# Shaping a minibinder for a HotDog domain

Our target is a HotDog ACOT-type domain-containing protein, possibly just one domain of it. The site is an exposed strand edge, flanked by a helix and loops. Against it we place an 87-residue minibinder, which pairs its fourth strand with that edge and lays its helix alongside.

Target sequence: MRKKRVSESRVKLTEIVFPEDTNPYGSLFGGRLVSLMDKAAFLCATRHARKNCVTASMDRLDFLAPIGEGYIVEIEAHINYVSHSSMEIELNVSAEDTLTGKQVEACHAYFTLVALDSAGKPSPVPQLELQGEKEYNRFQAGKNRHQERLKKRVR

Starting binder: SDRIRFRITDGLSPDETLEVDAERDGDIYRVTFSFYRRLPSGRTRRNRARARIPESFMAEMLEDLIPAVITIFKRSAPASDDFVYRN

The two are predicted to dock like this:
Amino acid sequence: MRKKRVSESRVKLTEIVFPEDTNPYGSLFGGRLVSLMDKAAFLCATRHARKNCVTASMDRLDFLAPIGEGYIVEIEAHINYVSHSSMEIELNVSAEDTLTGKQVEACHAYFTLVALDSAGKPSPVPQLELQGEKEYNRFQAGKNRHQERLKKRVR
Amino acid sequence: SDRIRFRITDGLSPDETLEVDAERDGDIYRVTFSFYRRLPSGRTRRNRARARIPESFMAEMLEDLIPAVITIFKRSAPASDDFVYRN
């Protein structure tokens, strides 16, 4: 398999928050947001692996600010690190007030997705072709988080 | 104290369980969702989500997240022993 650049699989999704998407407190349902994040991560992983992918874990899912009705939600997903069959995908969620243009970081997470073959078994993914110091640093940090996850999975 | 733990089996298959463990740390809760699925072999698969939720909207967020976490992990937990404990 050829190496792939991070940019080949990057995903951006843009949504507006309608009244029916809000909870009784006036904020976008957290479950709705996580479902959109999972969709972005799935698209990102599938573009890289060209195989069926499943979400194995969600780590450091940080809910930083509520997102009100009428805000624009932007979800960006990109791969930090790949192992044999897994991909760590970073999710960045920003919210923009349509009236003022003010933006805030609303949510951040690392999702681990695993590529599967037709038998449902873990299947190899392409390596990353890293471009520049930013991607290299993300890769090393992702490698460290991956190693920490392996240590914690025993039991 | 500042820790909440509970298990959800209602509305799930007999082989599925969701454990929720929330621990307060100042103005946030650290919440772990652990989805367990018993495989035909008798082994158990676990998928984990770890979140940080500000106390000020913990109630609204936790109620909304549980169904989404279940849906995502039900899709991602195929009935295969080979997937257990791998990333």
């Amino acid at each position: 398999m050829r190496k792939k650049r991070v940019s080949e699989s990057r995903v951006k999704l843009t949504e507006i928050v309608f009244p029916e998407d809000t909870n009784p407190y006036g904020s976008l349902f957290g479950g709705r947001l996580v479902s959109l994040m999972d969709k972005a991560a799935f698209l990102c992983a599938t573009r890289h692996a060209r195989k069926n992918c499943v979400t194995a874990s969600m780590d450091r899912l940080d809910f930083l600010a509520p997102i009100g009705e009428g805000y624009i939600v932007e979800i960006e997903a990109h791969i930090n690190y790949v192992s044999h069959s897994s991909m760590e995908i970073e999710l960045n969620v920003s919210a923009e007030d349509t009236l003022t243009g003010k933006q805030v970081e609303a949510c951040h997470a690392y999702f681990t997705l695993v590529a599967l073959d037709s038998a449902g078994k873990p299947s190899p993914v392409p390596q990353l072709e890293l471009q520049g110091e930013k991607e290299y640093n993300r890769f090393q940090a992702g490698k460290n988080r991956h190693q920490e996850r392996l240590k914690k999975r025993v039991r | 104290s500042d820790r909440i733990r509970f298990r959800i089996t209602d509305g799930l298959s007999p082989d599925e369980t969701l454990e929720v463990d929330a621990e307060r740390d100042g103005d946030i809760y650290r919440v772990t969702f652990s989805f367990y699925r018993r495989l035909p072999s008798g082994r158990t698969r676990r998928n984990r989500a770890r979140a940080r939720i500000p106390e000020s909207f913990m109630a609204e967020m936790l109620e909304d997240l549980i169904p989404a976490v279940i849906t995502i992990f039900k899709r991602s937990a195929p009935a295969s022993d080979d997937f257990v404990y791998r990333n």

Every structure and binding effect here is computed, not measured. Each candidate is made from the running best and compared with it.

## 1. R50D/D64S

Binder Arg50, on the pairing strand, forms a salt bridge with target Asp59 but sits near target Lys152. Binder Asp64, in the helix, rests on target Phe29 and Gly30, hydrogen bonding to the glycine's backbone.

The result is a predicted gain, and this becomes the running best. Asp50 keeps the strand pairing but trades a like charge at Lys152 for one at Asp59. Ser64 hydrogen bonds to the backbone of both target Gly30 and Gly31, where a small polar group plausibly fits well. We cannot divide the credit.

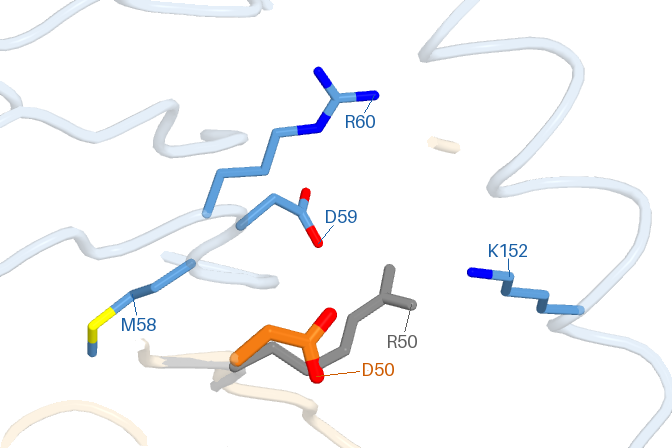
R50D beside target Met58, Asp59, Arg60 and Lys152, with the old side chain gray, the new one orange and target residues blue. Throughout, dashed lines are the polar contacts of just the one model drawn; the text follows the consensus of the predictions, so the two can differ.

## 2. S76A/F83H/V84E

Binder Ser76, in the helix, touches target Val54 and hydrogen bonds to Thr55's backbone. In the binder's tail, Phe83 now lies against target Pro122, and Val84 against target Arg153.

Computed binding holds steady, so nothing is kept. Ala76 still meets Val54, Glu84 still meets Arg153, and His83 finds no lasting partner. The lost contacts seem to matter little.

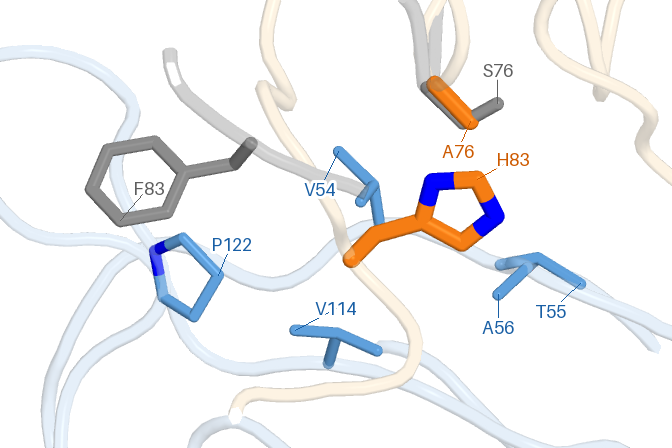
F83H and S76A near target Val54, Thr55 and Pro122, with the old binder overlaid on the new pose.

## 3. F57M/M61D/R86P

In the binder helix, Phe57 rests on target Pro66, and Met61 on target Gly30 and Phe63. Binder Arg86, in the tail, grazes target residues 84 to 86 and Val114.

The trio is predicted to be harmless, and the running best stands. Met57 keeps the Pro66 contact, while Pro86 remains peripheral. Asp61 loses Phe63 but hydrogen bonds to Gly30's backbone, perhaps an even trade.

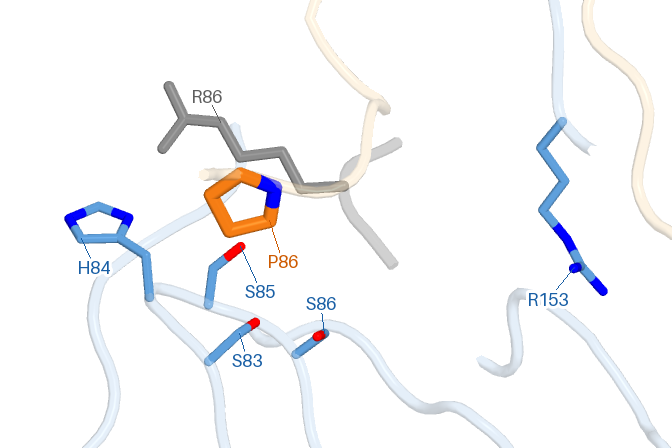
R86P near target His84, Ser85, Ser86 and Arg153.

## 4. F57M/M61D

Now we change only binder Phe57, on target Pro66, and binder Met61, on target Gly30 and Phe63.

Predicted binding is again level, and neither change is kept. Met57 stays on Pro66, and Asp61 repeats its hydrogen bond. Evidently the tail proline was not masking a sizeable effect.

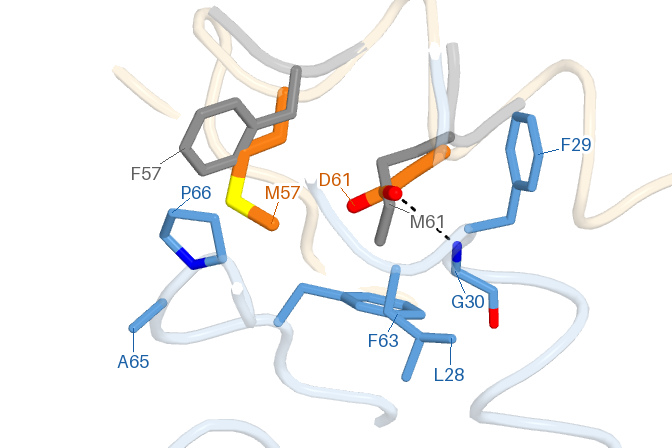
M61D and F57M near target Gly30, Phe63 and Pro66.

## 5. S76A/F83H

This pair replaces binder Ser76, against target Val54 and Thr55, and binder Phe83, against target Pro122.

We see neither a predicted gain nor a loss, so the running best stays. Ala76 retains Val54, and His83 has no settled contact. The serine's hydrogen bond looks dispensable.

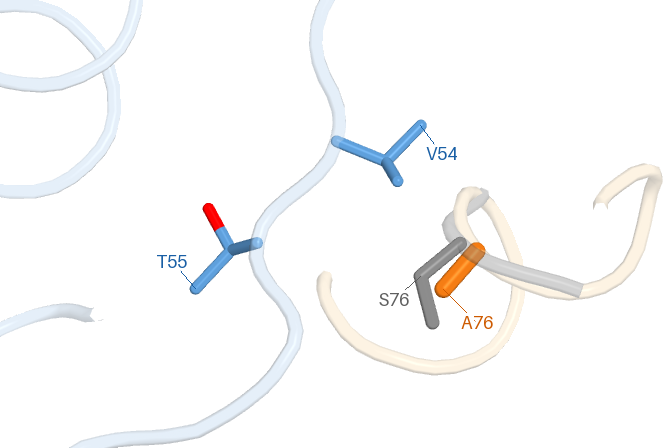
S76A beside target Val54 and Thr55.

## 6. E60Q/F83H

Binder Glu60, in the helix, only brushes target Asn23 and Tyr25 at this stage. Binder Phe83 lies on target Pro122.

Computed binding hardly moves, and we set the pair aside. Gln60 settles against Tyr25, while His83 skims target Lys121. The charge at binder position 60 appears unimportant.

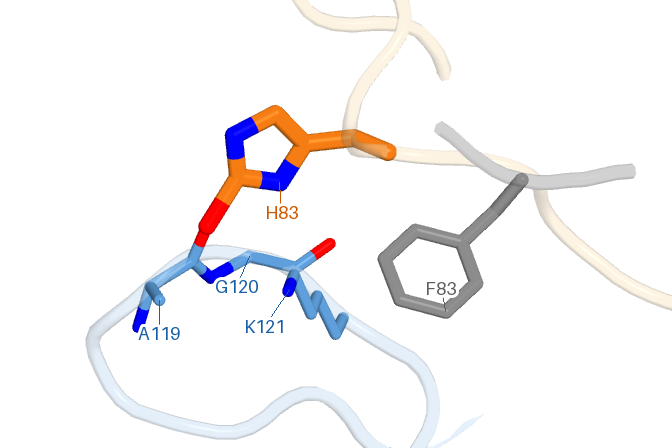
F83H near target Ala119, Gly120 and Lys121, with the old binder overlaid on the new pose.

## 7. S76A/V84E/R86P

Binder Ser76 meets target Val54 and Thr55, binder Val84 meets target Arg153, and binder Arg86 lightly touches the region around target Ser85.

These changes are predicted to be harmless but bring no advance. Ala76 makes only slight contact, Pro86 grazes Arg153, and Glu84 has no steady partner. An acid near an arginine does not guarantee a salt bridge, especially on a tail that may be mobile.

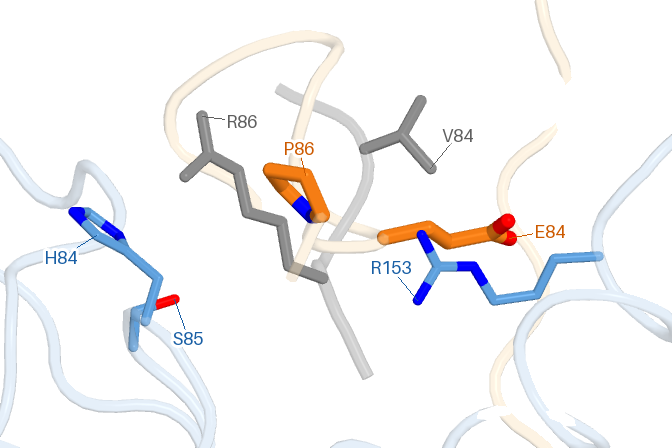
R86P and V84E near target His84, Ser85 and Arg153.

## 8. D50E/S64F

Binder Asp50 pairs with the target strand near Asp59. Binder Ser64 touches target Phe29 and hydrogen bonds to Gly30 and Gly31.

Computed binding goes down, and the pair is dropped. Glu50 keeps the aspartate's contacts. Phe64 still touches Phe29, but both hydrogen bonds disappear, and binder Leu65 leaves target Gly30. Bulk at position 64 is the likelier cause, though it is not tested alone.

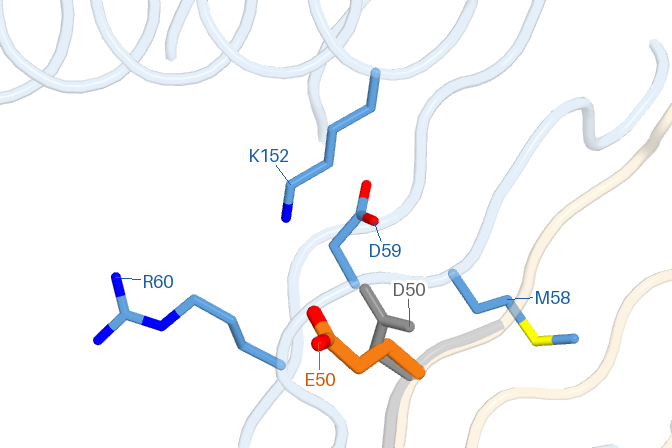
D50E beside target Met58, Asp59, Arg60 and Lys152.

## 9. F57M/S76A/R86P

Binder Phe57 covers target Pro66, binder Ser76 adjoins target Val54 and Thr55, and binder Arg86 skims the area of target Ser85.

The candidate is predicted to bind about as well as the running best, which stays. Met57 and Ala76 preserve the nonpolar contacts. Pro86 now rests on target Ser85 and Ser86, apparently adding little.

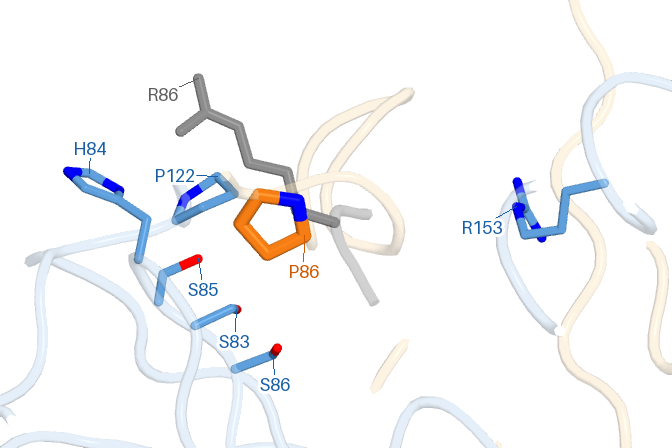
R86P near target His84, Ser85, Ser86 and Pro122.

## 10. E60G/S64D/R86A

Binder Glu60 and Arg86 have only glancing contacts, while binder Ser64 hydrogen bonds to target Gly30 and Gly31.

The predicted effect is neutral, and nothing carries forward. Gly60 loses touch with the target, and Ala86 brushes target Leu150 and Arg153. Asp64 keeps target Phe29 without the hydrogen bonds. That tempers our reading of the serine: modest size may matter more than those bonds.

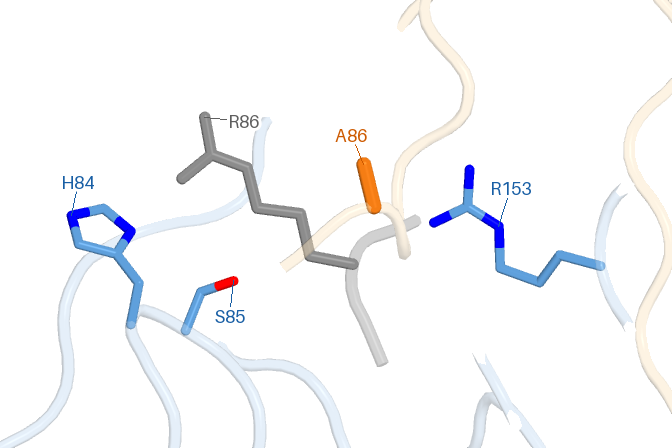
R86A near target His84, Ser85 and Arg153.

## 11. A49Y/E60L/S76Y

Binder Ala49, on the pairing strand, sits against target Met58. Binder Glu60 skims target Asn23 and Tyr25, and binder Ser76 meets target Val54 and Thr55.

This is a large predicted loss, and we discard it. Tyr49 reaches target Val34, Met58 and Leu61, but binder Ala51 loses Leu61. Leu60 rests on Tyr25, and Tyr76 keeps Val54 without the hydrogen bond. Since alanine does without that bond too, crowding by one or both tyrosines is the more plausible explanation.

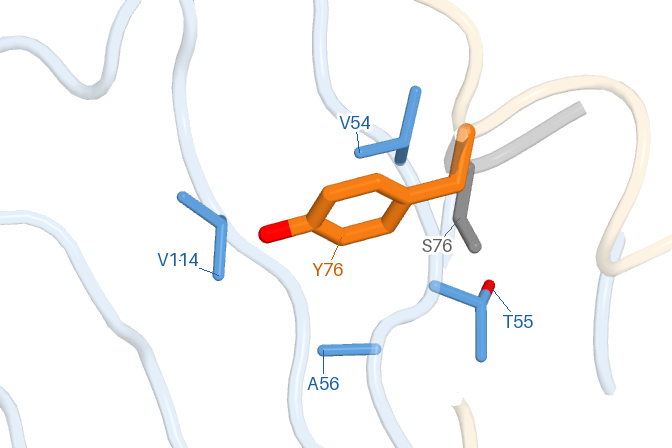
S76Y near target Val54, Thr55, Ala56 and Val114.

## 12. E16D/S76A/F83H

Binder Glu16, on the second strand, has no regular target contact. Binder Ser76 meets target Val54 and Thr55, and binder Phe83 meets target Pro122.

Computed binding goes up, giving a new running best. Ala76 keeps Val54. His83 now hydrogen bonds to target Ala119's backbone and rests on Gly120 and Lys121, while binder Tyr85 picks up Pro122. A better seated tail may be responsible. Yet candidate 5 was neutral and differs only by E16D, and Asp16 makes no steady contact, so the contacts do not explain its role.

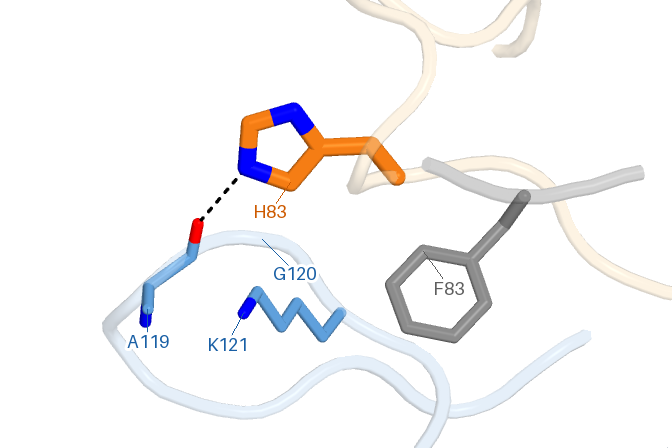
F83H near target Ala119, Gly120 and Lys121, with the old binder overlaid on the new pose.

## 13. N47V/S64W/H83N

Three hydrogen-bonding binder residues change: Asn47, which bonds to target Ala56; Ser64, to target Gly30 and Gly31; and His83, to target Ala119.

The candidate is predicted to bind far worse and is rejected. All those bonds vanish. Val47 merely touches Ala56, Trp64 touches target Phe29, and Asn83 grazes its loop. Any could contribute, although this is the second predicted loss involving an aromatic at position 64.

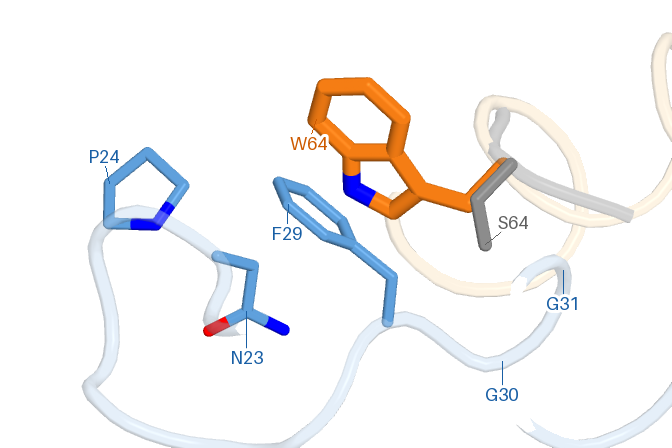
S64W near target Asn23, Phe29, Gly30 and Gly31.

## 14. P54D/I72A/Y85H

Binder Pro54 lies on target Phe63. Binder Ile72, in the helix, spans target Asp38, Thr55 and Met58, and binder Tyr85 covers target Ala56, Val114 and Pro122.

The set is predicted to be harmful and is not kept. Asp54 and His85 make no lasting contacts, Ala72 hardly reaches its neighbors, and the binder shifts. Losing nonpolar contact in three places probably explains this, without singling one out.

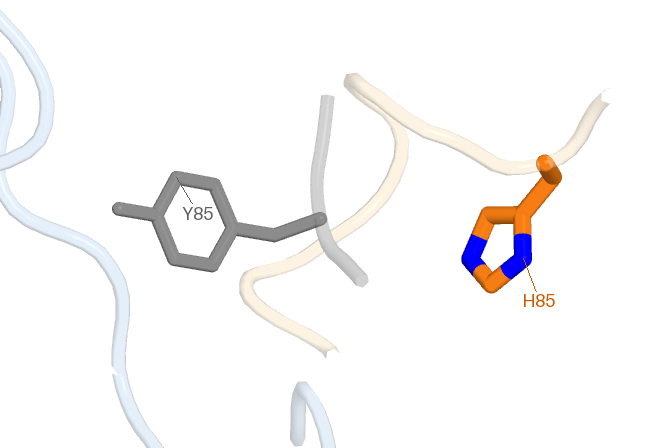
Y85H, with the old binder overlaid on the new pose and no target residue close enough to draw.

## 15. A51D/R75M

Binder Ala51, on the pairing strand, rests against target Leu61. Binder Arg75, in the helix, by now only brushes target Phe42 and residues 52 to 54.

Computed binding falls sharply, so the running best stands. Asp51 loses Leu61, and Met75 just grazes target Val54. The binder shifts, and its Arg52 loses a salt bridge to target Asp62. The likelier culprit is the charge placed against a leucine, though neither change is isolated.

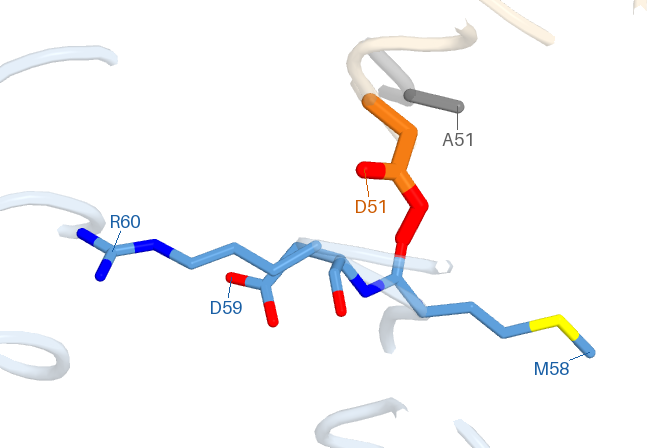
A51D near target Met58, Asp59 and Arg60, with the old binder overlaid on the new pose.

## 16. F57M/R86P

Binder Phe57 sits on target Pro66, and binder Arg86 lightly touches target Val114 and Arg153.

Predicted binding is essentially unchanged, and the pair is not kept. Met57 maintains the Pro66 contact and Pro86 stays marginal, suggesting again that both positions are permissive.

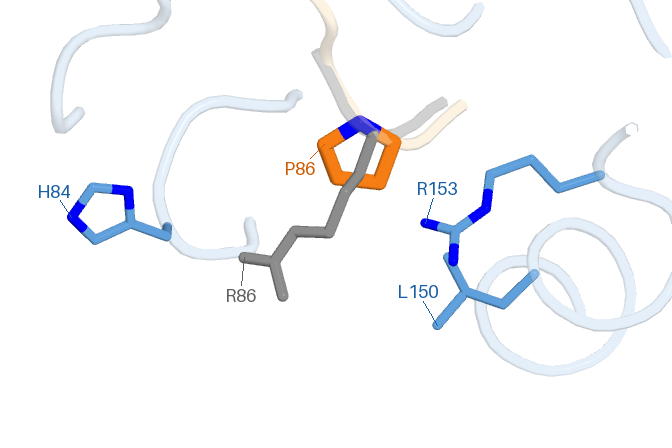
R86P near target His84, Leu150 and Arg153.

## What this target wants

The overall best is candidate 12, carrying E16D/R50D/D64S/S76A/F83H. It is predicted to bind better than the start, with a confidently modelled interface.

Final binder: SDRIRFRITDGLSPDDTLEVDAERDGDIYRVTFSFYRRLPSGRTRRNRADARIPESFMAEMLESLIPAVITIFKRAAPASDDHVYRN

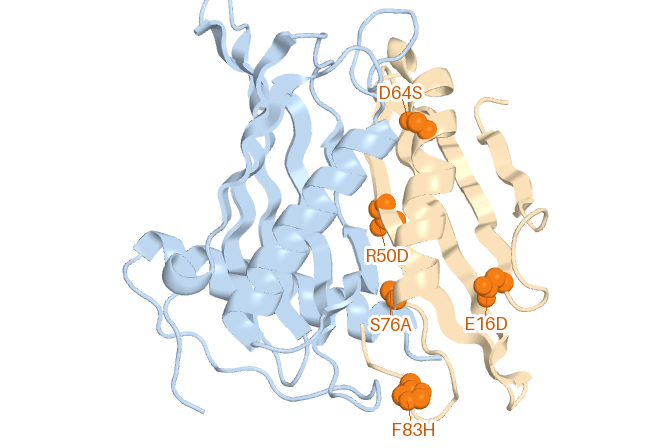
The whole final complex, with the target pale blue, the binder pale orange and side chains that differ from the start as orange spheres.

Most changes came in groups, so individual preferences are inferences. The predictions favor backbone pairing of binder positions 48, 50 and 52 with target Met58, Leu61 and Phe63. Between them, small nonpolar residues at 49 and 51 suit target Met58 and Leu61. The best design also has aspartate at 50, Asn47 hydrogen bonding to target Ala56, and Arg52 bridging to target Asp62.

They favor nonpolar contact from binder Ile53, Pro54 and Leu65 to target Phe63, and from binder Ile72 and Phe73 to target Met58. Binder position 64 suits a small polar side chain beside target Gly30 and Gly31, and position 76 suits alanine or serine. In the binder's tail, Tyr85 covers a nonpolar patch, while His83 can engage the loop at target Ala119 in some combinations. Binder positions 57, 60, 61, 84 and 86 tolerate variation.

The predictions argue against aromatics at binder positions 49, 64 and 76, a charge at 51, and stripping away the nonpolar contacts at 54, 72 and 85 together.